The target is the arabinose operon regulatory protein from Mycoplasmatota.

Target sequence: MNIKSHTNKTEQIIQNAVKYINSNYSDLNVSLESVSDYLNISVSYLSMLFSKNQKISFNKYLVKVRMEKAKELLKFTKDKVINISRLVGYNEVYYFSHSFKKYTGVSPKEFRANV

Starting antibody Fv, numbered sequentially along each chain: VH: QVQLVQSGAEVKKPGSSVKVSCKASGGTFSRYGIGWVRQAPGQGLEWVGSVVPTYGITNYARKFQGRVTITADKSSNIAYMELTSLRFEDTAVYYCARVHVWYDPGTGRVTFLGIDVWGQGTTVTVSS VL: QSALTQPPSASGSPGQSVTISCTGTYNDVGKLEYLSWYQQHAGKVPKLMIFEGEPFDSGVPDRFSGSKSGNTASLTVSGLQAEDEADYYCSSDDKSLNTIVFGGGTKLTVL

Co-folded model of the target and the binder:
Amino acid sequence: MNIKSHTNKTEQIIQNAVKYINSNYSDLNVSLESVSDYLNISVSYLSMLFSKNQKISFNKYLVKVRMEKAKELLKFTKDKVINISRLVGYNEVYYFSHSFKKYTGVSPKEFRANV
Amino acid sequence: QVQLVQSGAEVKKPGSSVKVSCKASGGTFSRYGIGWVRQAPGQGLEWVGSVVPTYGITNYARKFQGRVTITADKSSNIAYMELTSLRFEDTAVYYCARVHVWYDPGTGRVTFLGIDVWGQGTTVTVSS
Amino acid sequence: QSALTQPPSASGSPGQSVTISCTGTYNDVGKLEYLSWYQQHAGKVPKLMIFEGEPFDSGVPDRFSGSKSGNTASLTVSGLQAEDEADYYCSSDDKSLNTIVFGGGTKLTVL
Repeated sequence: MNIKSHTNKTEQIIQNAVKYINSNYSDLNVSLESVSDYLNISVSYLSMLFSKNQKISFNKYLVKVRMEKAKELLKFTKDKVINISRLVGYNEVYYFSHSFKKYTGVSPKEFRANV
Repeated sequence: QVQLVQSGAEVKKPGSSVKVSCKASGGTFSRYGIGWVRQAPGQGLEWVGSVVPTYGITNYARKFQGRVTITADKSSNIAYMELTSLRFEDTAVYYCARVHVWYDPGTGRVTFLGIDVWGQGTTVTVSS
Repeated sequence: QSALTQPPSASGSPGQSVTISCTGTYNDVGKLEYLSWYQQHAGKVPKLMIFEGEPFDSGVPDRFSGSKSGNTASLTVSGLQAEDEADYYCSSDDKSLNTIVFGGGTKLTVL
């Protein structure tokens, strides 16, 4: 294989992974495993490649996508926090609220009160 | 849905020990803690301690350190609380509870997020 | 004493609003992390009502709400009904003790 072919394939893999995450973040089953299966590559290869190219881990990127969408839903809808947690891919409101507070510094309710 | 079923009422003498069981059905202990909360007659809720079976982590309120042992058997989904050297003031209803926790592998610490499921309670009476 | 302070009692007439306070008494618990409210009717097990200021699930009437300012959290029950007569407990994560802390409880009487 030539250098251009490897570089182009590597860039395409990461672009496809990012696209998959951005389109499917609401599915609680999105993971290194599910995305690696979708891309037909190993989990360890995806994990290494993602961290190298995106400069953050797969899981940290997934949390970022989910939390930014949660901020939008809190700002522009009246949905209950438990419903928003499910809409952004969390089974349990406790873990959603913990992740949101770590990400923004405030609870979902406090965030909504300030918008 | 998850239910927590506790062992039956106990009458004990001062200085003895009690061991209360709590069986989870409809789910596992995975990613949860099993906590113990007591309530003396006419009194409020008081945290006793917890176990997080997945990580083998226990936590005991300072008041109970040295007298309480909290364990879990993941294969049977049963948790236990044993309280020794019983006193009259240990007379209470003892609840087991499913506790949502977050484990930080970097520090080894557990954050307690809250309780969503309570057992029916086990009355322990300490009398002579 | 409890690191979370609640008034021992509160009362209101049907249809009115009642607010129950929960105050952290030490700097370590003054942030009221993961603040929850539990309702306990006489002889019954506690029930989670409010988590982080919001009703926990769809079984909790919307007339129950929570708020927090500084080191004080508040449970507000609007449109007070007879079945709201119960004991109410706040709880928080206490990082310094690495434990859950409960408030002393508030007995709500509906007049």

All structures and binding outcomes here come from prediction, and none has been measured.

Change: VH I115L with VL S58A. Predicted effect on the binder's hold on the target: looser. Originally, VH I115 grazes target Y94 and VL S58 grazes target K80. The variant has no reliably modelled pose, so its contacts can't explain the drop. The starting design remains the reference.

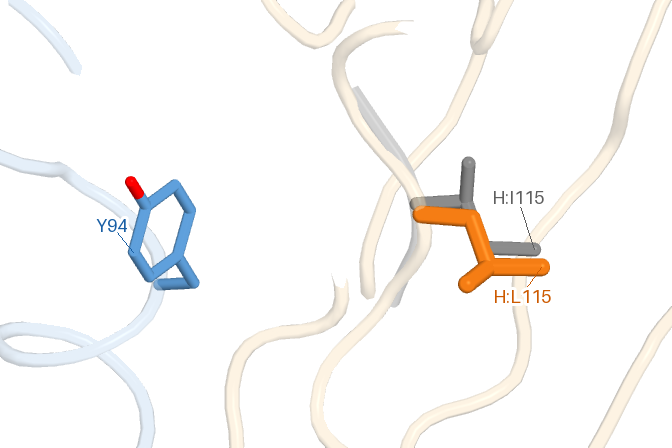
VH I115L beside target Y94, with the old side chain gray, the new one orange and target residues blue. Only one of the repeated predictions is pictured each time, with dashes for its possible hydrogen bonds; the text counts only contacts that most of the models share.

VH H100Y with VL F56L appears to improve predicted binding. The histidine hydrogen-bonds to target E92 and packs against E92 and Y94. Tyrosine lacks that bond in this model but also reaches target Y95, so its larger ring may suit this aromatic patch. VL L56 covers target V93 and Y94 as phenylalanine did, while VL Y34 gains contact with target K101 and VL L48 with target Y94. Neither edit can take sole credit, and both enter the reference.

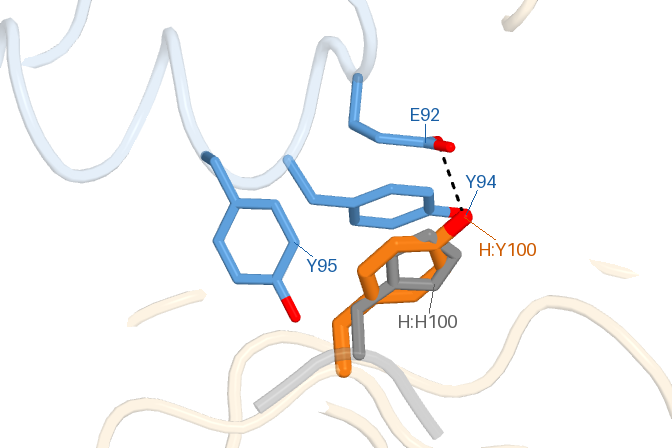
VH H100Y with target E92, Y94 and Y95.

For modelled binding, VH Y100H with VL D57S is inconsequential. Histidine keeps only target Y94, giving up E92 and Y95, and VL 57 makes no lasting contact either way. Backbone hydrogen bonds from VH R31 to target Y95 and VL G66 to target K109 also disappear. The contacts don't explain why these losses cost so little. The reference stays.

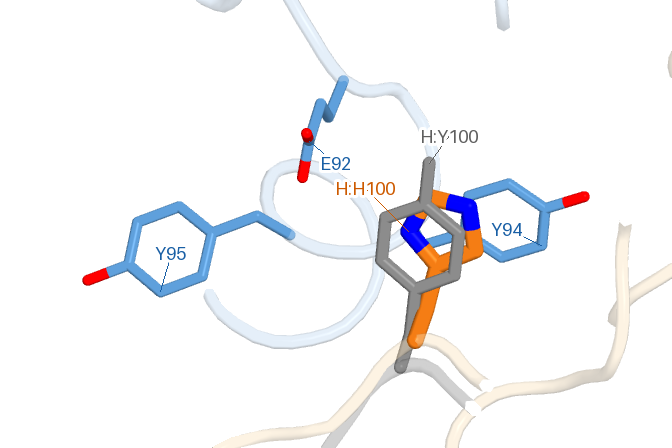
VH Y100H with target E92, Y94 and Y95.

Change: VH Y32I. Predicted effect on the hold: tighter. This CDR-H1 residue goes from brushing target E92 to brushing Y95, and the recently gained contacts of VL Y34 and L48 drop away. Nothing there accounts for the improvement, but the variant becomes the reference.

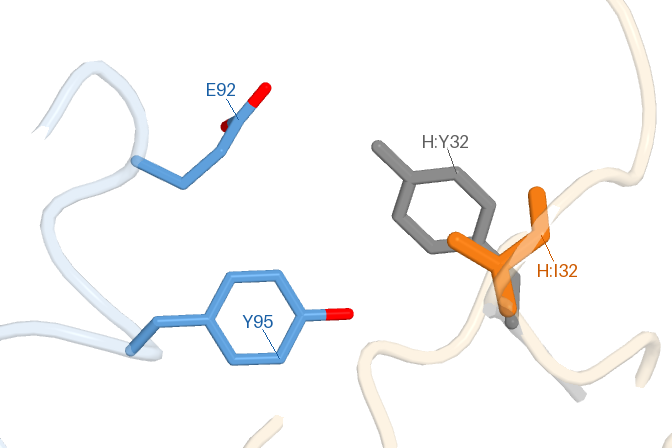
VH Y32I near target E92 and Y95.

VH V52T with VL E33D appears to strengthen binding in the model. VH 52, in CDR-H2, has no steady target contact before or after. VL 33, in CDR-L1, keeps its salt bridge to target K101. The shorter aspartate might hold that charge with less flexibility, though the edits aren't tested separately. Both carry forward.

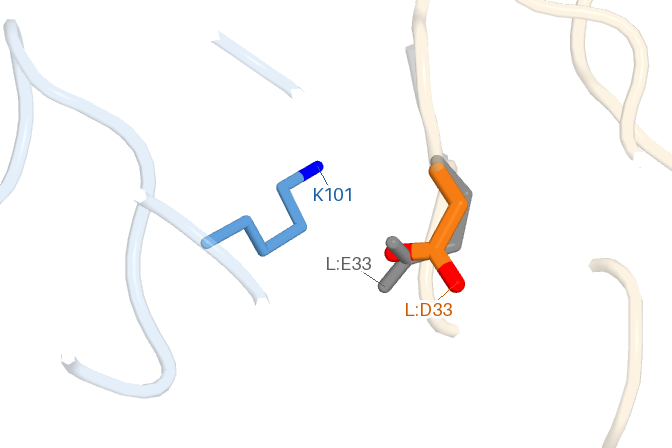
VL E33D with target K101.

For predicted binding, VL S96R makes no real difference. Neither serine nor arginine engages the target from this CDR-L3 position. VL L56 picks up target I82 without evident benefit, and the reference is unchanged.

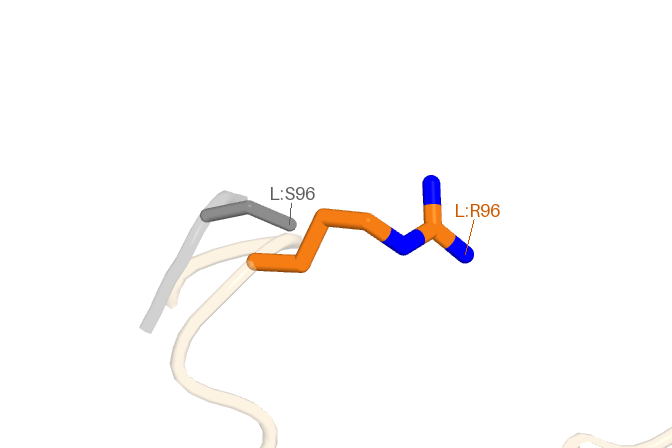
VL S96R, with no target residue close enough to draw.

Change: VH Y100H, alone this time. Predicted effect on the hold: looser. In the current reference, tyrosine hydrogen-bonds to target E92 and packs against E92, Y94 and Y95. Histidine retains only Y94. VH V101 also loses its backbone hydrogen bond to target Y95, and VL F51 leaves target S97. Tyrosine's reach seems useful, although the earlier neutral pair suggests that the cost depends on context. Tyrosine stays.

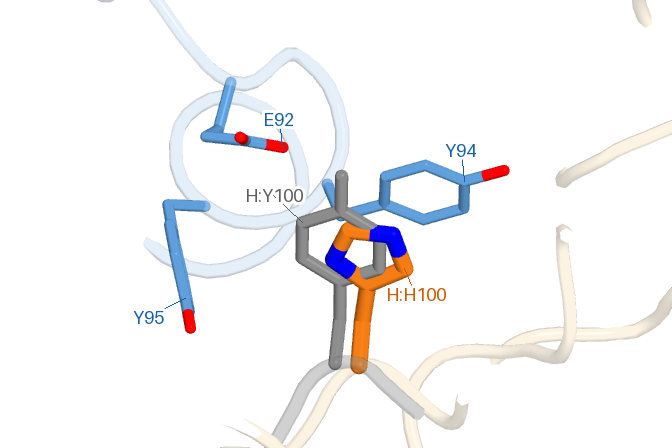
VH Y100H alongside target E92, Y94 and Y95.

VL L35V appears to improve computed binding. Neither side chain has a steady target contact, and neighboring VL Y34 loses its hydrogen bond to target H98. A smaller residue could let CDR-L1 settle differently, but the contacts offer no direct explanation. This is the new reference.

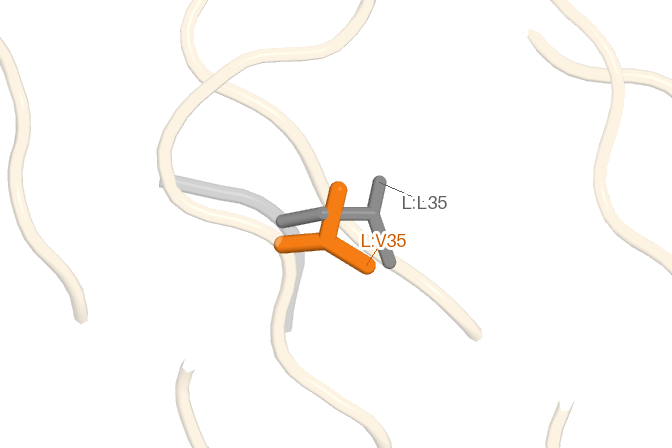
VL L35V, with no target residue within drawing range.

For modelled binding, VH Y103P is neutral. This CDR-H3 position doesn't engage the target as either residue, which may be why so drastic a swap is tolerated. A new salt bridge between VL E54 and target R112 brings no net gain, and the edit is dropped.

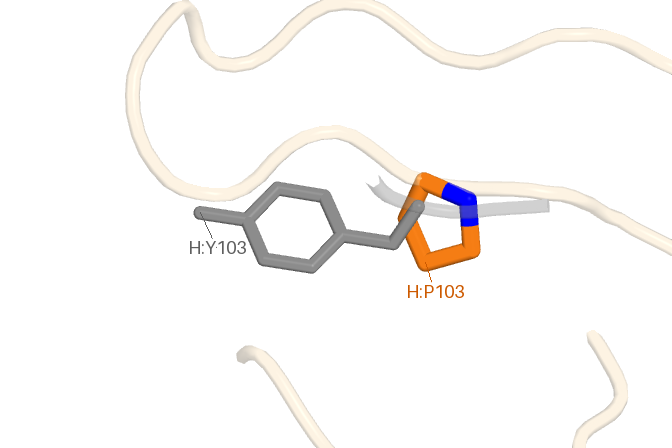
VH Y103P, with no target residue near enough to show.

Change: VL S96R, now on the updated reference. Predicted effect on the hold: neither tighter nor looser. Again neither residue makes a lasting contact, so the added charge apparently finds no partner. Serine stays.

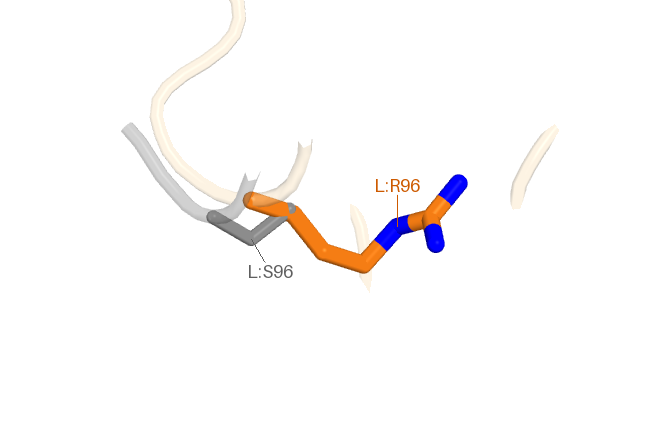
VL S96R, shown without target residues because none is close.

VH G114P with VH D116S appears to impair predicted binding severely. Proline packs against target Y94, which glycine only grazed, but serine gives up the aspartate's contact with it. VH L113 also loses target Y94, and VL E54 loses its hydrogen bond to the backbone of target V81. New contacts from VL Y34, L48 and L56 don't compensate. Proline may distort CDR-H3, or the aspartate may be needed to support it. Neither edit is kept.

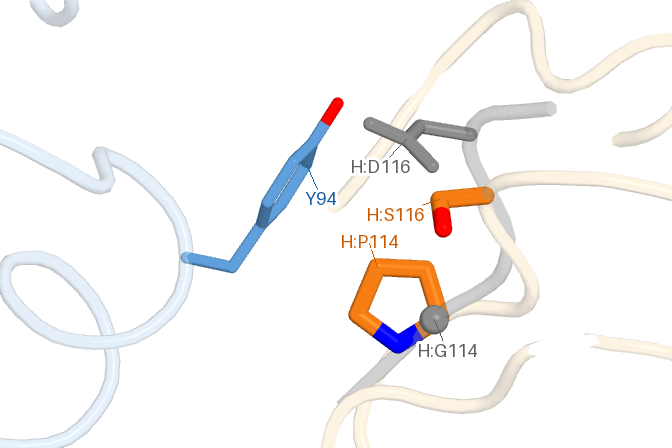
VH G114P and VH D116S around target Y94.

For computed binding, VH F112L is very harmful. Neither residue has steady contact with the target, yet the hydrogen bonds from VH V101 to target Y95 and VL E54 to target V81 vanish. VH W102 and VL Y34 gain hydrogen bonds to target H98. My inference is that phenylalanine braces CDR-H3 from within, and it stays in the reference.

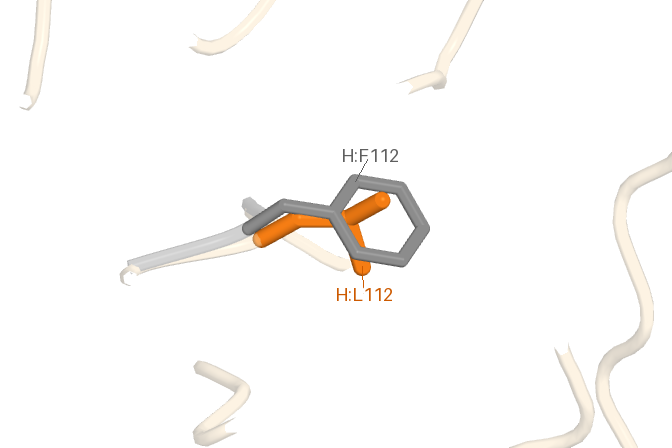
VH F112L, with no target residue close enough to appear.

Change: VH Y100S with VH V101L. Predicted effect on the hold: much looser. Serine touches only target Y94, losing E92 and Y95. Leucine merely skims target Y95, where valine made a backbone hydrogen bond, and the VL E54 bond to target V81 goes too. Both edits pull back from the same patch, so the blame can't be divided. The reference stands.

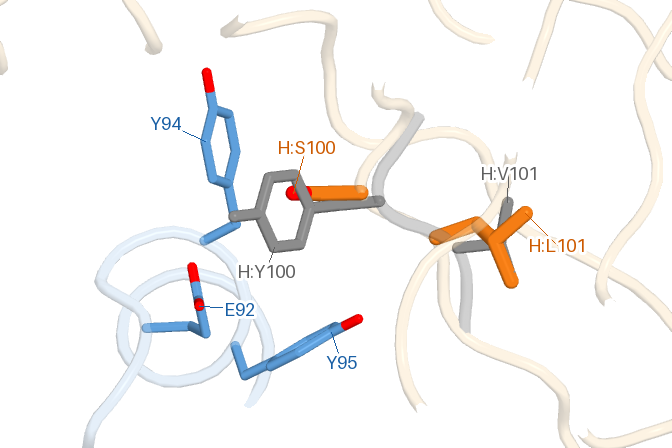
VH Y100S and VH V101L with target E92, Y94 and Y95.

VH Y100I appears to weaken modelled binding greatly. Isoleucine still packs against target Y94 and Y95, but has no hydroxyl for E92 and loses that residue entirely. VH W102 and VL Y34 again gain hydrogen bonds to target H98, while VL E54 loses its bond to target V81. Hydrophobic bulk alone seems insufficient here, and tyrosine is retained.

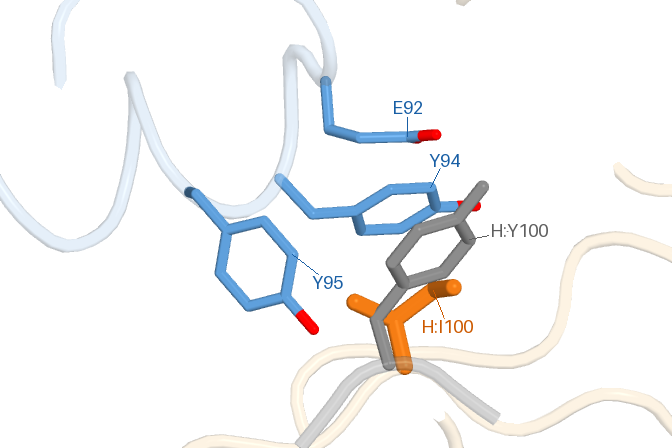
VH Y100I with target E92, Y94 and Y95.

For predicted binding, VH Y100H on the present reference is harmful. Histidine once more keeps only target Y94, and VH D116 loses its contact with that same residue. The drop is milder than with isoleucine, perhaps because histidine preserves a flat, polar ring. The reference doesn't change.

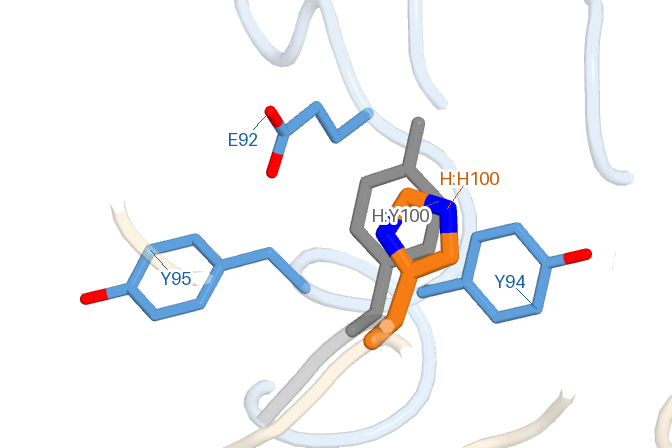
VH Y100H next to target E92, Y94 and Y95.

Change: VH D116V with VL F51V. Predicted effect on the hold: much looser. Both valines still touch target Y94, but framework position VL 51 no longer reaches target S97. VL D33 and Y34 both lose target K101, and VL E54 trades its hydrogen bond to target V81 for one to S107. VH T111 gains target H98 and VL L48 gains target Y94. This looks like a shift in how VL sits, which either edit could cause. Both are discarded.

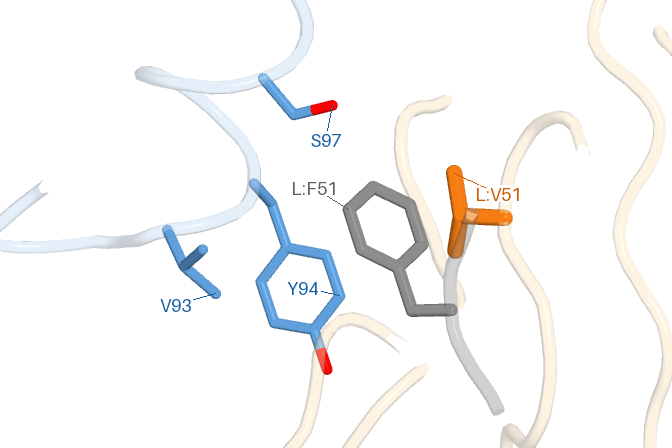
VL F51V with target V93, Y94 and S97.

VL Y34H appears to impair predicted binding sharply. Tyrosine lies against target H98 and K101, whereas histidine only hydrogen-bonds to H98. The VL E54 bond to target V81 is lost as well. A broad ring against both side chains seems worth more than that polar contact, so tyrosine stays.

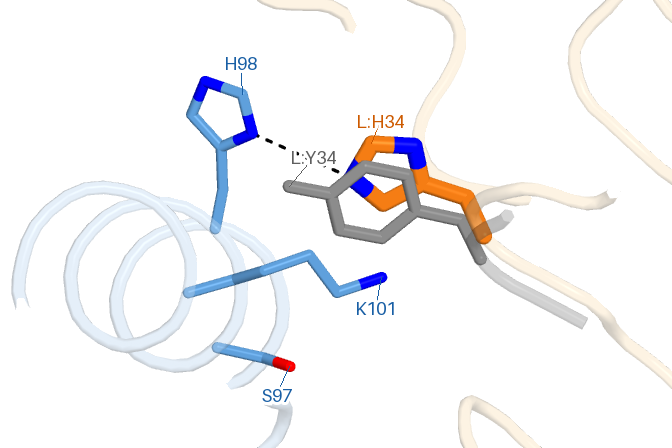
VL Y34H with target S97, H98 and K101.

The best design overall is the reference established by VL L35V. It carries VH Y32I, V52T and H100Y plus VL E33D, L35V and F56L. It is predicted to bind far better than the start, with a confidently modelled interface.

Final sequence: VH: QVQLVQSGAEVKKPGSSVKVSCKASGGTFSRIGIGWVRQAPGQGLEWVGSVTPTYGITNYARKFQGRVTITADKSSNIAYMELTSLRFEDTAVYYCARVYVWYDPGTGRVTFLGIDVWGQGTTVTVSS VL: QSALTQPPSASGSPGQSVTISCTGTYNDVGKLDYVSWYQQHAGKVPKLMIFEGEPLDSGVPDRFSGSKSGNTASLTVSGLQAEDEADYYCSSDDKSLNTIVFGGGTKLTVL

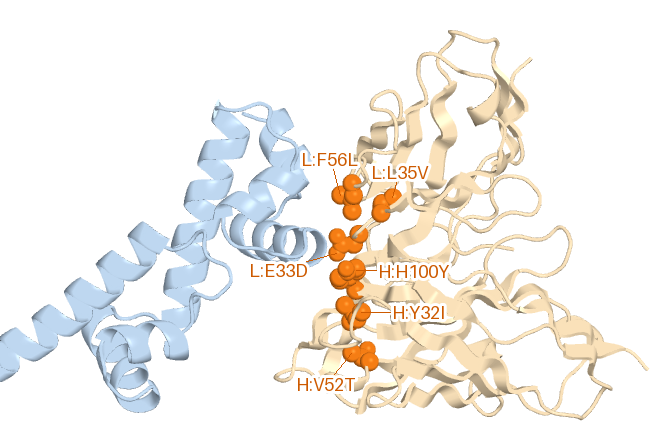
The final complex, with the target pale blue, the binder pale orange and side chains that differ from the start as orange spheres.

The predictions favor a binder that covers target Y94, Y95 and H98 with aromatic and aliphatic side chains. Tyrosine does best among the residues tried at VH 100, spanning target Y94 and Y95 while hydrogen-bonding to E92. VH W102 and L113 and VL F51 and L56 add to the packing, and VL 34 prefers tyrosine against target H98 and K101. Backbone hydrogen bonds tie VH R31 and V101 to target Y95, and VL G53 and G66 to target K109.

Around that core, the models favor acidic partners for the target's lysines: VL D33 and E52 for K101, and VL D62 for K80. The hydrogen bond from VL E54 to the target V81 backbone is worth watching, since every large predicted drop loses it, though that may be a symptom of a shifted pose.

The predictions argue against shrinking VH Y100, VH F112 or VL Y34, and against the paired edits that replace VH D116. Extra hydrogen bonds to target H98 are a poor guide, as they turn up in several of the weakest modelled variants. Positions without target contact still deserve care: VH 103 and VL 96 tolerate the swaps tried, but VL 35 favors valine and VH 112 favors phenylalanine over leucine.